The target is an Lrp family DNA-binding transcriptional regulator from Burkholderiales, or possibly one domain of it: MLGFELEAFVQVSMRNDQENWHERFAEAVRDWPEVVGAFVVTGETHYLLRVLAHNLKHYSDFVLQRLYKAPGVMDIRSNIVLQTLKVDSGVPVALVTKSSSHGTAHNDR

The starting binder is a helical miniprotein of 68 residues: SLEELLEEIREDFREALERFKAEGDKKKIRFAYNDFRNLVEQLAPYVDPEAAREALEYLRTLFERFLQ

The two are predicted to dock like this:
């Protein structure tokens, strides 16, 4: 009924003073419903998380109460999505799939 | 609107600081300040410049008071 109102990409930097931080972090992330995508990336940060939340309070509670306490997390940097230009296409013929299309749900009205 | 989001940022920050101050957790107070300041800075180009400046000053003032 009510959709999510806030989408963010979260860059997560990890401590490297123990060998198992990454495995433990990956296990924790699987259990977080707010995280709809999680990627190990190249560069200065270790993870990129795609987070969906109902509102800012939901997002900030997730970050402060869950993500910040996760195993090995050293630093977090968030980027709020202001506009989605293209939705995730799934399969190669996703142009005929309307489940993710922004405009399809709107055109009936 | 983005201005409404800016107001929510201010209120959520105050609630977080009150909670962390009661817990005696100065590390979380510093983390919350950095995280919420980054949010306001990211919104600044898209809102009234005076609103962004007032929000940043509000965050800084609360941070200094709650860190004591």
């Amino acid at each position: 009924m009510l959709g999510f109102e806030l989408e963010a990409f979260v860059q997560v930097s990890m401590r490297n003073d123990q060998e198992n931080w990454h495995e433990r972090f990956a296990e924790a992330v699987r259990d977080w419903p707010e995280v709809v995508g999680a990627f190990v990336v190249t560069g200065e940060t270790h993870y990129l998380l795609r987070v969906l939340a109902h509102n800012l309070k939901h997002y900030s509670d997730f970050v402060l109460q869950r993500l910040y306490k996760a195993p090995g997390v050293m630093d977090i940097r968030s980027n709020i999505v202001l506009q989605t230009l293209k939705v995730d296409s799934g399969v190669p013929v996703a142009l005929v799939t309307k489940s993710s299309s922004h405009g399809t749900a709107h055109n009936d009205r | 609107s983005l201005e409404e989001l800016l107001e929510e940022i201010r209120e959520d920050f105050r609630e977080a600081l009150e909670r962390f101050k009661a817990e005696g957790d100065k590390k979380k107070i510093r983390f919350a300040y950095n995280d919420f300041r980054n949010l306001v800075e990211q919104l600044a180009p898209y809102v009234d410049p005076e609103a962004a400046r007032e929000a940043l000053e509000y965050l800084r003032t609360l941070f200094e008071r709650f860190l004591q």

The site on the target comprises helical residues from Leu56 to Lys69, a strand from Met74 to Ile80, and the loop residues Val73 and Leu82. All structures and binding effects here are inferred by computation, and none has been observed experimentally. The starting design, which the modelling cannot place reliably on the target, serves as the current lead until a step improves on it.

Step 1 puts phenylalanine in place of binder Arg19, alanine in place of Phe31, proline in place of Asp35 and leucine in place of Phe36. The result is a predicted loss. Neither version docks convincingly, so contacts offer no explanation. Proline may disrupt the second helix, but its effect cannot be separated from the other swaps.

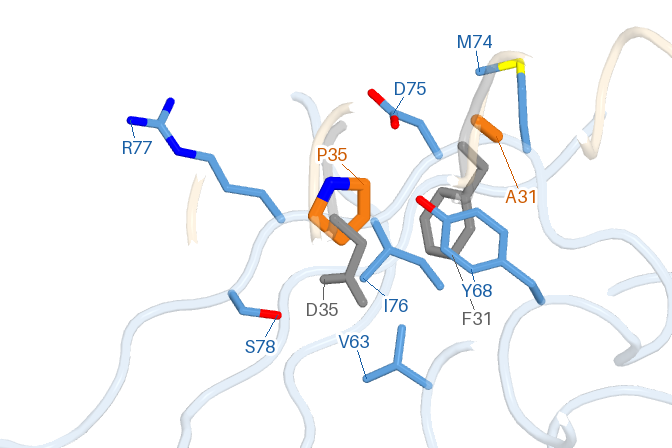
Alanine in place of binder Phe31 and proline in place of Asp35 near target Tyr68 and Met74 to Ser78, with the old binder laid onto the new pose, old side chains gray, new ones orange and target residues blue. Here and below, any dashes link polar atoms that lie close in one sampled model; the text goes by what most predictions agree on, which may be fewer bonds.

With aspartate in place of Glu8 in the binder's first helix, step 2 leaves predicted affinity about level. The side chain shortens but keeps its charge, and the binding position remains uncertain.

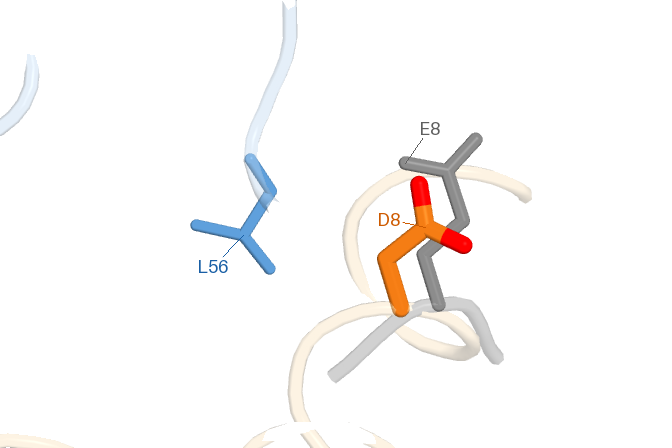
Aspartate in place of binder Glu8, shown with target Leu56.

Step 3, valine in place of Leu43 in the binder's second helix, brings no appreciable predicted change. The smaller hydrophobic group does not settle the binder on the target.

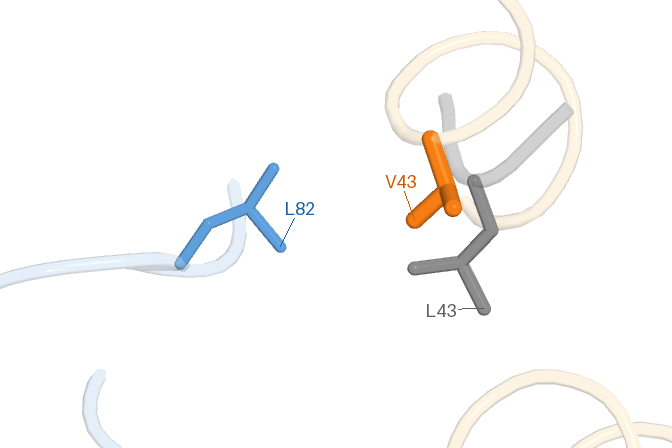
Valine in place of binder Leu43, shown with target Leu82.

Step 4 combines valine in place of binder Glu8, tryptophan in place of Asp12, methionine in place of Lys28 and serine in place of Gln42. Predicted affinity hardly moves. Trading charged residues for hydrophobic ones across the first two helices yields no dependable interface.

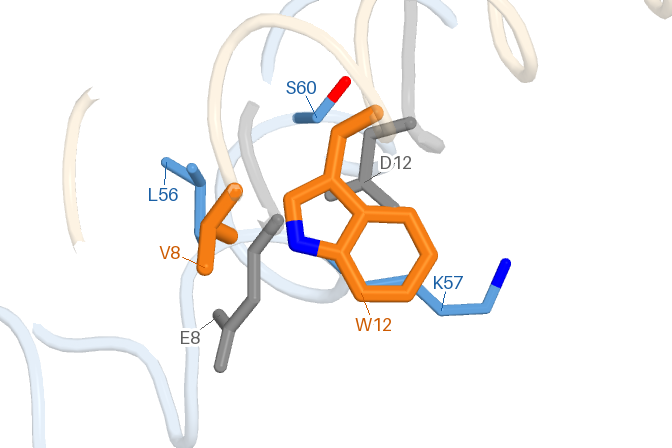
Tryptophan in place of binder Asp12 and valine in place of Glu8, with target Leu56, Lys57 and Ser60.

Valine in place of binder Glu15, in step 5, is neutral in the prediction. The first helix loses a negative charge, and the docking stays unresolved.

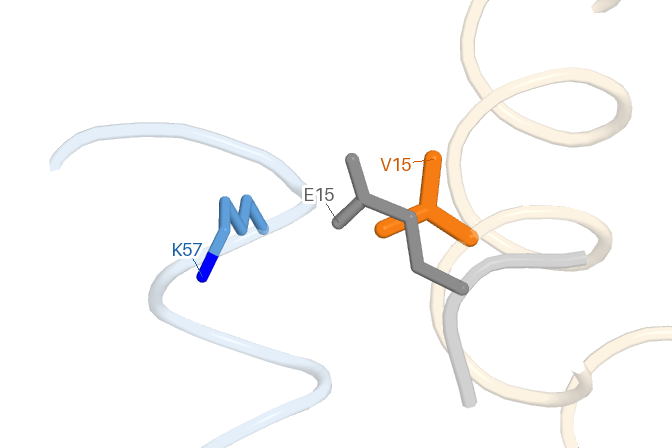
Valine in place of binder Glu15, shown with target Lys57.

In step 6, methionine in place of binder Leu5 gives neither a predicted gain nor a loss. The more flexible side chain establishes no contacts that can be trusted.

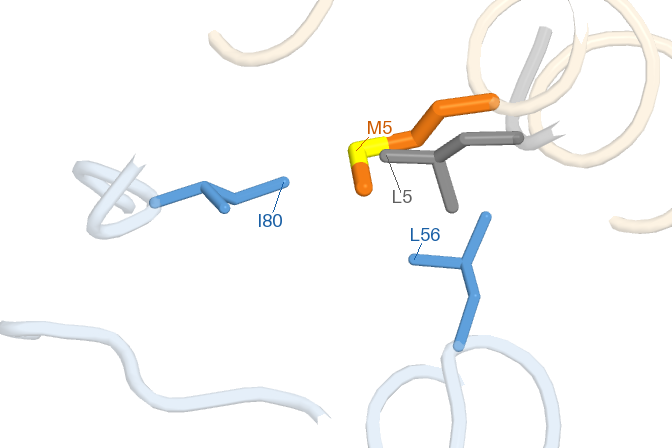
Methionine in place of binder Leu5, shown with target Leu56 and Ile80.

Step 7 tries histidine in place of binder Asp12, and predicted affinity holds steady. With either the acid or the ring on the first helix, the binder's placement is in doubt.

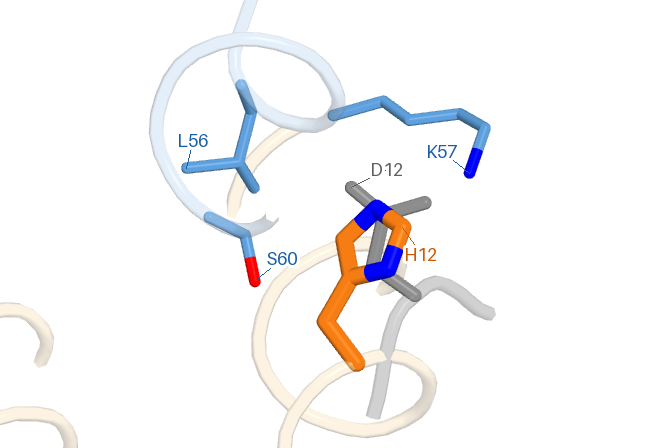
Histidine in place of binder Asp12, shown with target Leu56, Lys57 and Ser60.

Isoleucine in place of binder Leu2, in step 8, makes little predicted difference. This change of branching near the amino terminus defines no interface, and the starting design is still the current lead.

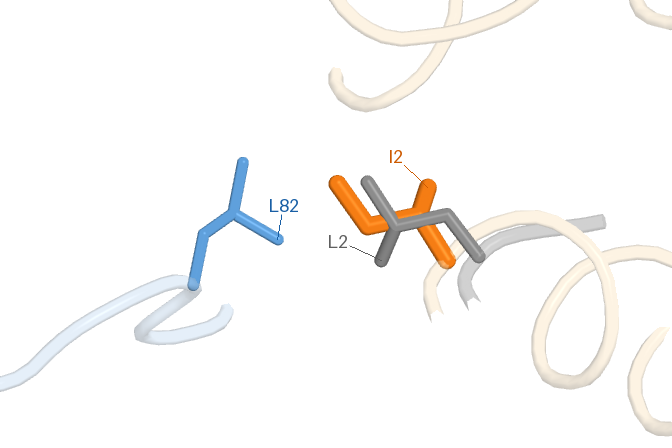
Isoleucine in place of binder Leu2, shown with target Leu82.

Step 9 puts isoleucine in place of Phe31 in the binder's second helix and produces a predicted gain. The binder now adopts a well-defined position, with Ile31 nestled against target Tyr68, Met74 and Ile76. These residues offer a hydrophobic patch where helix and strand meet, which plausibly accommodates a compact branched side chain better than an aromatic ring. This design becomes the current lead.

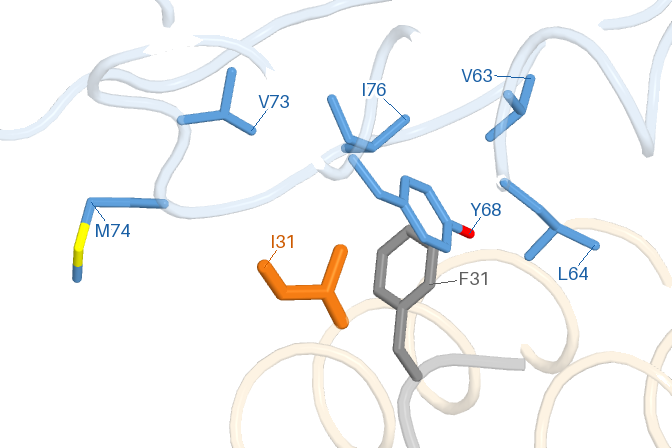
Isoleucine in place of binder Phe31, with target Val63, Leu64, Tyr68, Val73, Met74 and Ile76.

With leucine in place of binder Ile31, in step 10, predicted affinity falls. The docking becomes unreliable again, so the fit against target Tyr68, Met74 and Ile76 is no longer supported. Because the two residues are isomers, the patch appears to select for shape as well as hydrophobicity, perhaps for isoleucine's branch close to the backbone. Ile31 stays.

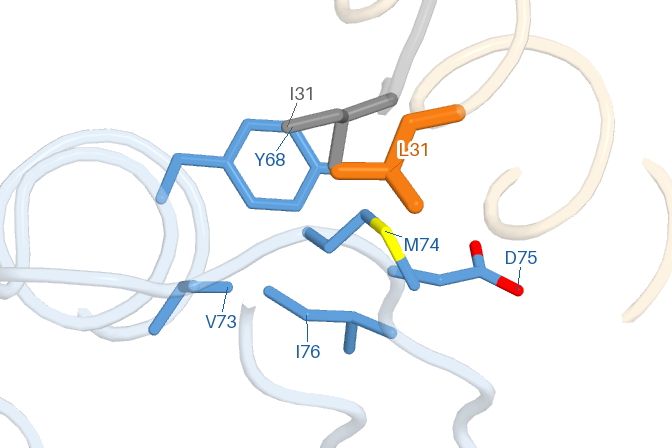
Leucine in place of binder Ile31, with target Tyr68 and Val73 to Ile76.

Step 11 introduces lysine in place of binder Glu15, valine in place of Ala16, glutamate in place of Arg19 and glutamate in place of Asn38. A large predicted loss follows, and the complex is no longer well defined. In the current lead, Glu15 forms a salt bridge with target Lys57, Ala16 rests on target Leu64, Arg19 grazes target Leu64 and Gln65, and Asn38 lies against target Arg77. Lysine might repel Lys57 and valine might crowd Leu64, but no single swap can be blamed.

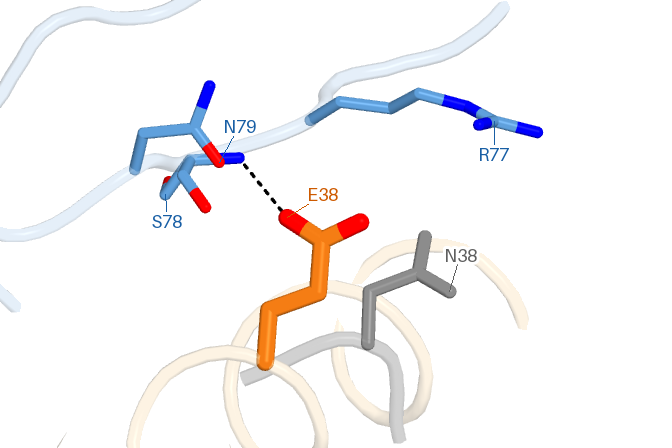
Glutamate in place of binder Asn38, with target Arg77, Ser78 and Asn79.

Step 12 has glycine in place of binder Glu15, leucine in place of Phe20, glutamine in place of Glu23 and arginine in place of Lys27. Predicted affinity is essentially unchanged. The salt bridges from Glu15 to target Lys57 and from Glu23 to target Lys69 disappear, as does the contact of binder Lys28 with Lys69. Leu20 keeps target Leu64 but, unlike phenylalanine, misses Tyr68. Meanwhile Arg27, still near the like charge of target Arg15, hydrogen-bonds to the target's Val73 backbone, and binder Arg19 pairs with target Asp61. These changes may offset one another, and the swaps are not kept.

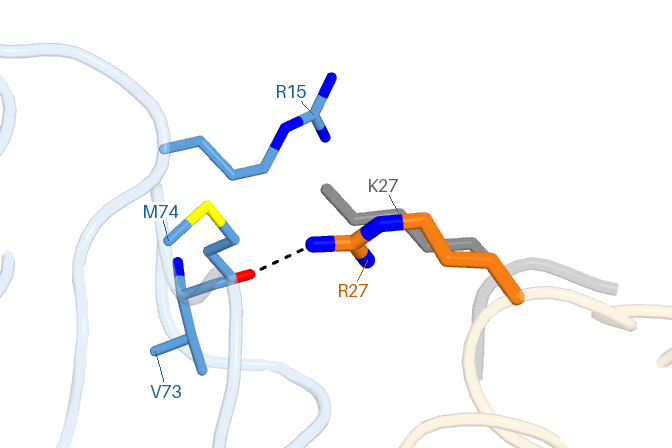
Arginine in place of binder Lys27, with target Arg15, Val73 and Met74.

Methionine in place of binder Arg19, in step 13, leaves the prediction much as it was. Methionine sits against target Leu64, which arginine only brushed, and binder Glu8 reaches target Leu56. Binder Lys27 moves clear of target Arg15, while binder Lys28 loses touch with target Lys69. The extra hydrophobic contact brings no evident net benefit, and Arg19 remains.

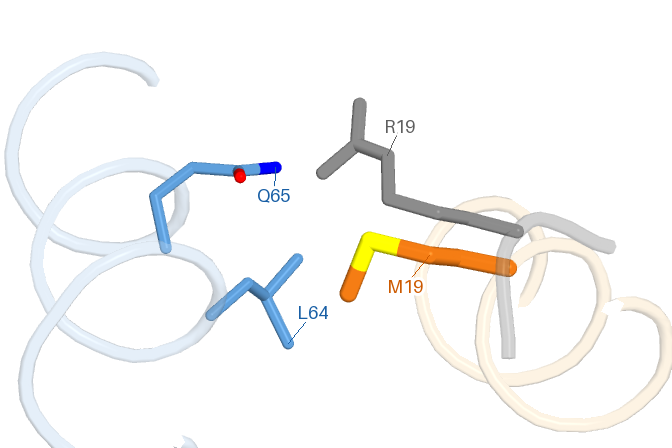
Methionine in place of binder Arg19, with target Leu64 and Gln65.

Step 14 places arginine in place of Tyr46 in the binder's second helix, with a flat predicted outcome. Both residues lie against target Leu82, suggesting that arginine's aliphatic stem can stand in for the ring. Elsewhere, binder Asp35 loses its hydrogen bond to target Tyr68. The current lead keeps Tyr46.

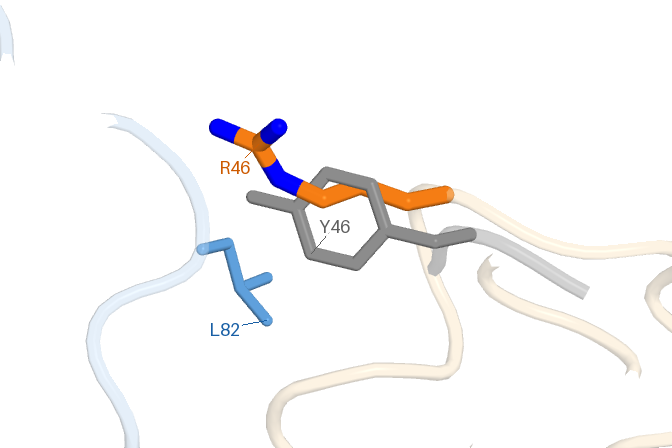
Arginine in place of binder Tyr46, shown with target Leu82.

Step 15 brings together alanine in place of binder Leu5, asparagine in place of Asp12, valine in place of Ala32 and threonine in place of Asn34. Predicted affinity falls, and the binder's position becomes uncertain. In the current lead, Leu5 covers target Leu56, and Asp12 forms a salt bridge with target Lys57 and a hydrogen bond with Ser60. Ala32 meets target Tyr68, and Asn34 just reaches target Asp75. Reduced hydrophobic cover, a missing charge or crowding at Tyr68 could each contribute.

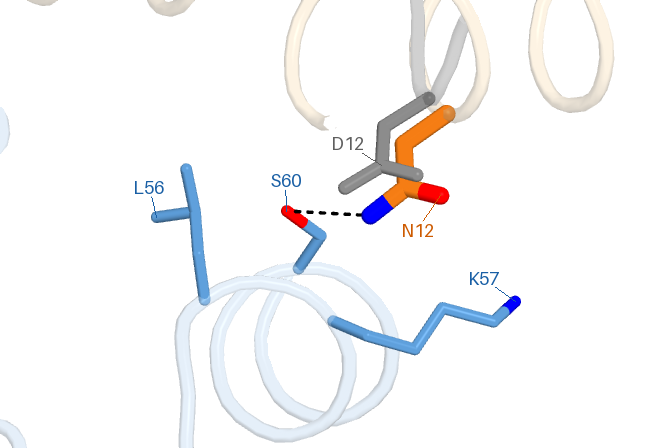
Asparagine in place of binder Asp12, with target Leu56, Lys57 and Ser60.

Serine in place of Lys28 in the binder's second helix, in step 16, gives a large predicted gain. Lysine lay against target Lys69, whereas serine only skims Tyr68 and Lys69. Target Lys69 now forms a salt bridge with Asp25 in the binder's loop and contacts binder Phe20, and binder Lys27 is no longer close to target Arg15. Removing a long, positive neighbor probably frees Lys69 for better partners. Methionine here showed no predicted benefit in step 4, but it is bulkier and came with other swaps in a design lacking Ile31. The serine variant becomes the current lead.

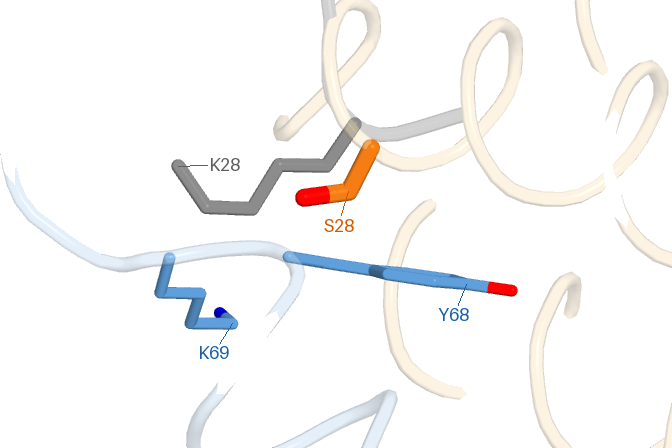
Serine in place of binder Lys28, with target Tyr68 and Lys69.

Step 17 puts arginine in place of binder Lys27, serine in place of Asn34, methionine in place of Leu39 and glutamate in place of Phe66. Predicted affinity rises, and all four swaps are kept. Lys27 in the current lead hydrogen-bonds to the target backbone at Val73, and arginine, with its additional donors, also reaches the backbone at Tyr68. Ser34 hydrogen-bonds to target Asp75, which asparagine scarcely met. Met39 contacts target Ser78 and Ile80 as leucine did, while position 66 on the third helix stays out of the interface. A hydrogen bond to the target's Ser78 backbone passes from binder Gln42 to Asn38. The added polar contacts may account for the gain, although no swap is isolated, and Arg27 also appeared in the neutral step 12.

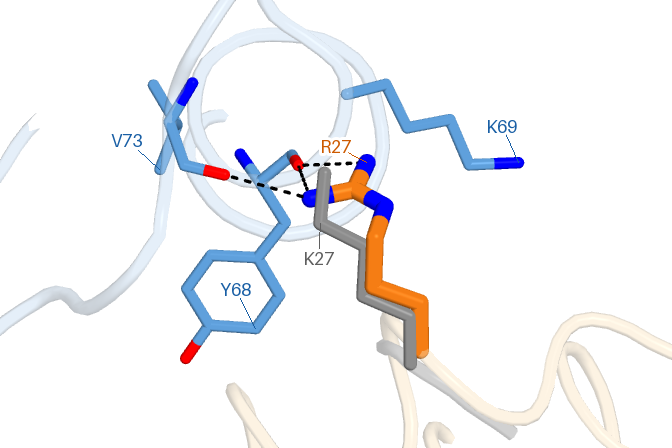
Arginine in place of binder Lys27, with target Tyr68, Lys69 and Val73.

The best design overall combines the swaps from steps 9, 16 and 17, with a confidently modelled interface and a large predicted gain over the start: SLEELLEEIREDFREALERFKAEGDKRSIRIAYSDFRNMVEQLAPYVDPEAAREALEYLRTLFERELQ

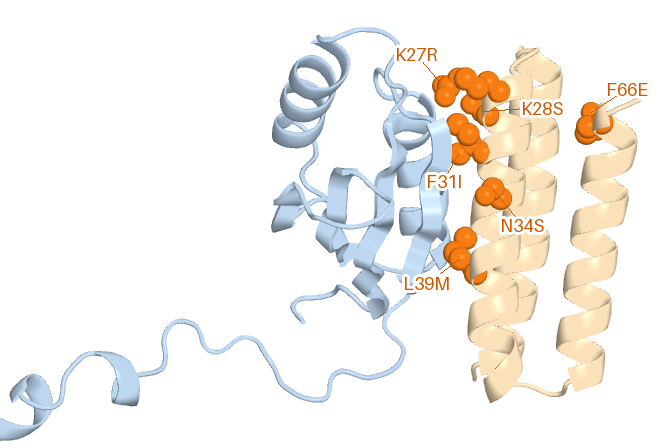
The whole final complex, with the target pale blue, the binder pale orange and side chains that differ from the start as orange spheres.

The predictions favor a binder that lays two helices across the target's helix and strand. The clearest preferences are isoleucine at binder position 31, against target Tyr68, Met74 and Ile76, and a small, uncharged residue such as serine at 28, beside target Lys69. Further hydrophobic contact comes from binder Leu5 and Ile9 on target Leu56, Ala16 and Phe20 on Leu64, Ala32 on Tyr68, Met39 on Ile80, and Leu43 and Tyr46 on Leu82.

The favored polar pattern has acids at binder positions 15, 23 and 25 facing target Lys57 and Lys69, with binder Asp12 bonded to target Ser60. Binder Arg27, Ser34, Asp35 and Asn38 supply hydrogen bonds to target Tyr68, Val73, Asp75, Arg77 and Ser78. Most of these preferences rest on modelled contacts or grouped swaps, and binder positions 19 and 46 appear tolerant. The predictions argue against phenylalanine or leucine at 31 and lysine at 28 and, less firmly, against proline within the second helix, a positive charge at 15 or extra bulk at 16 and 32.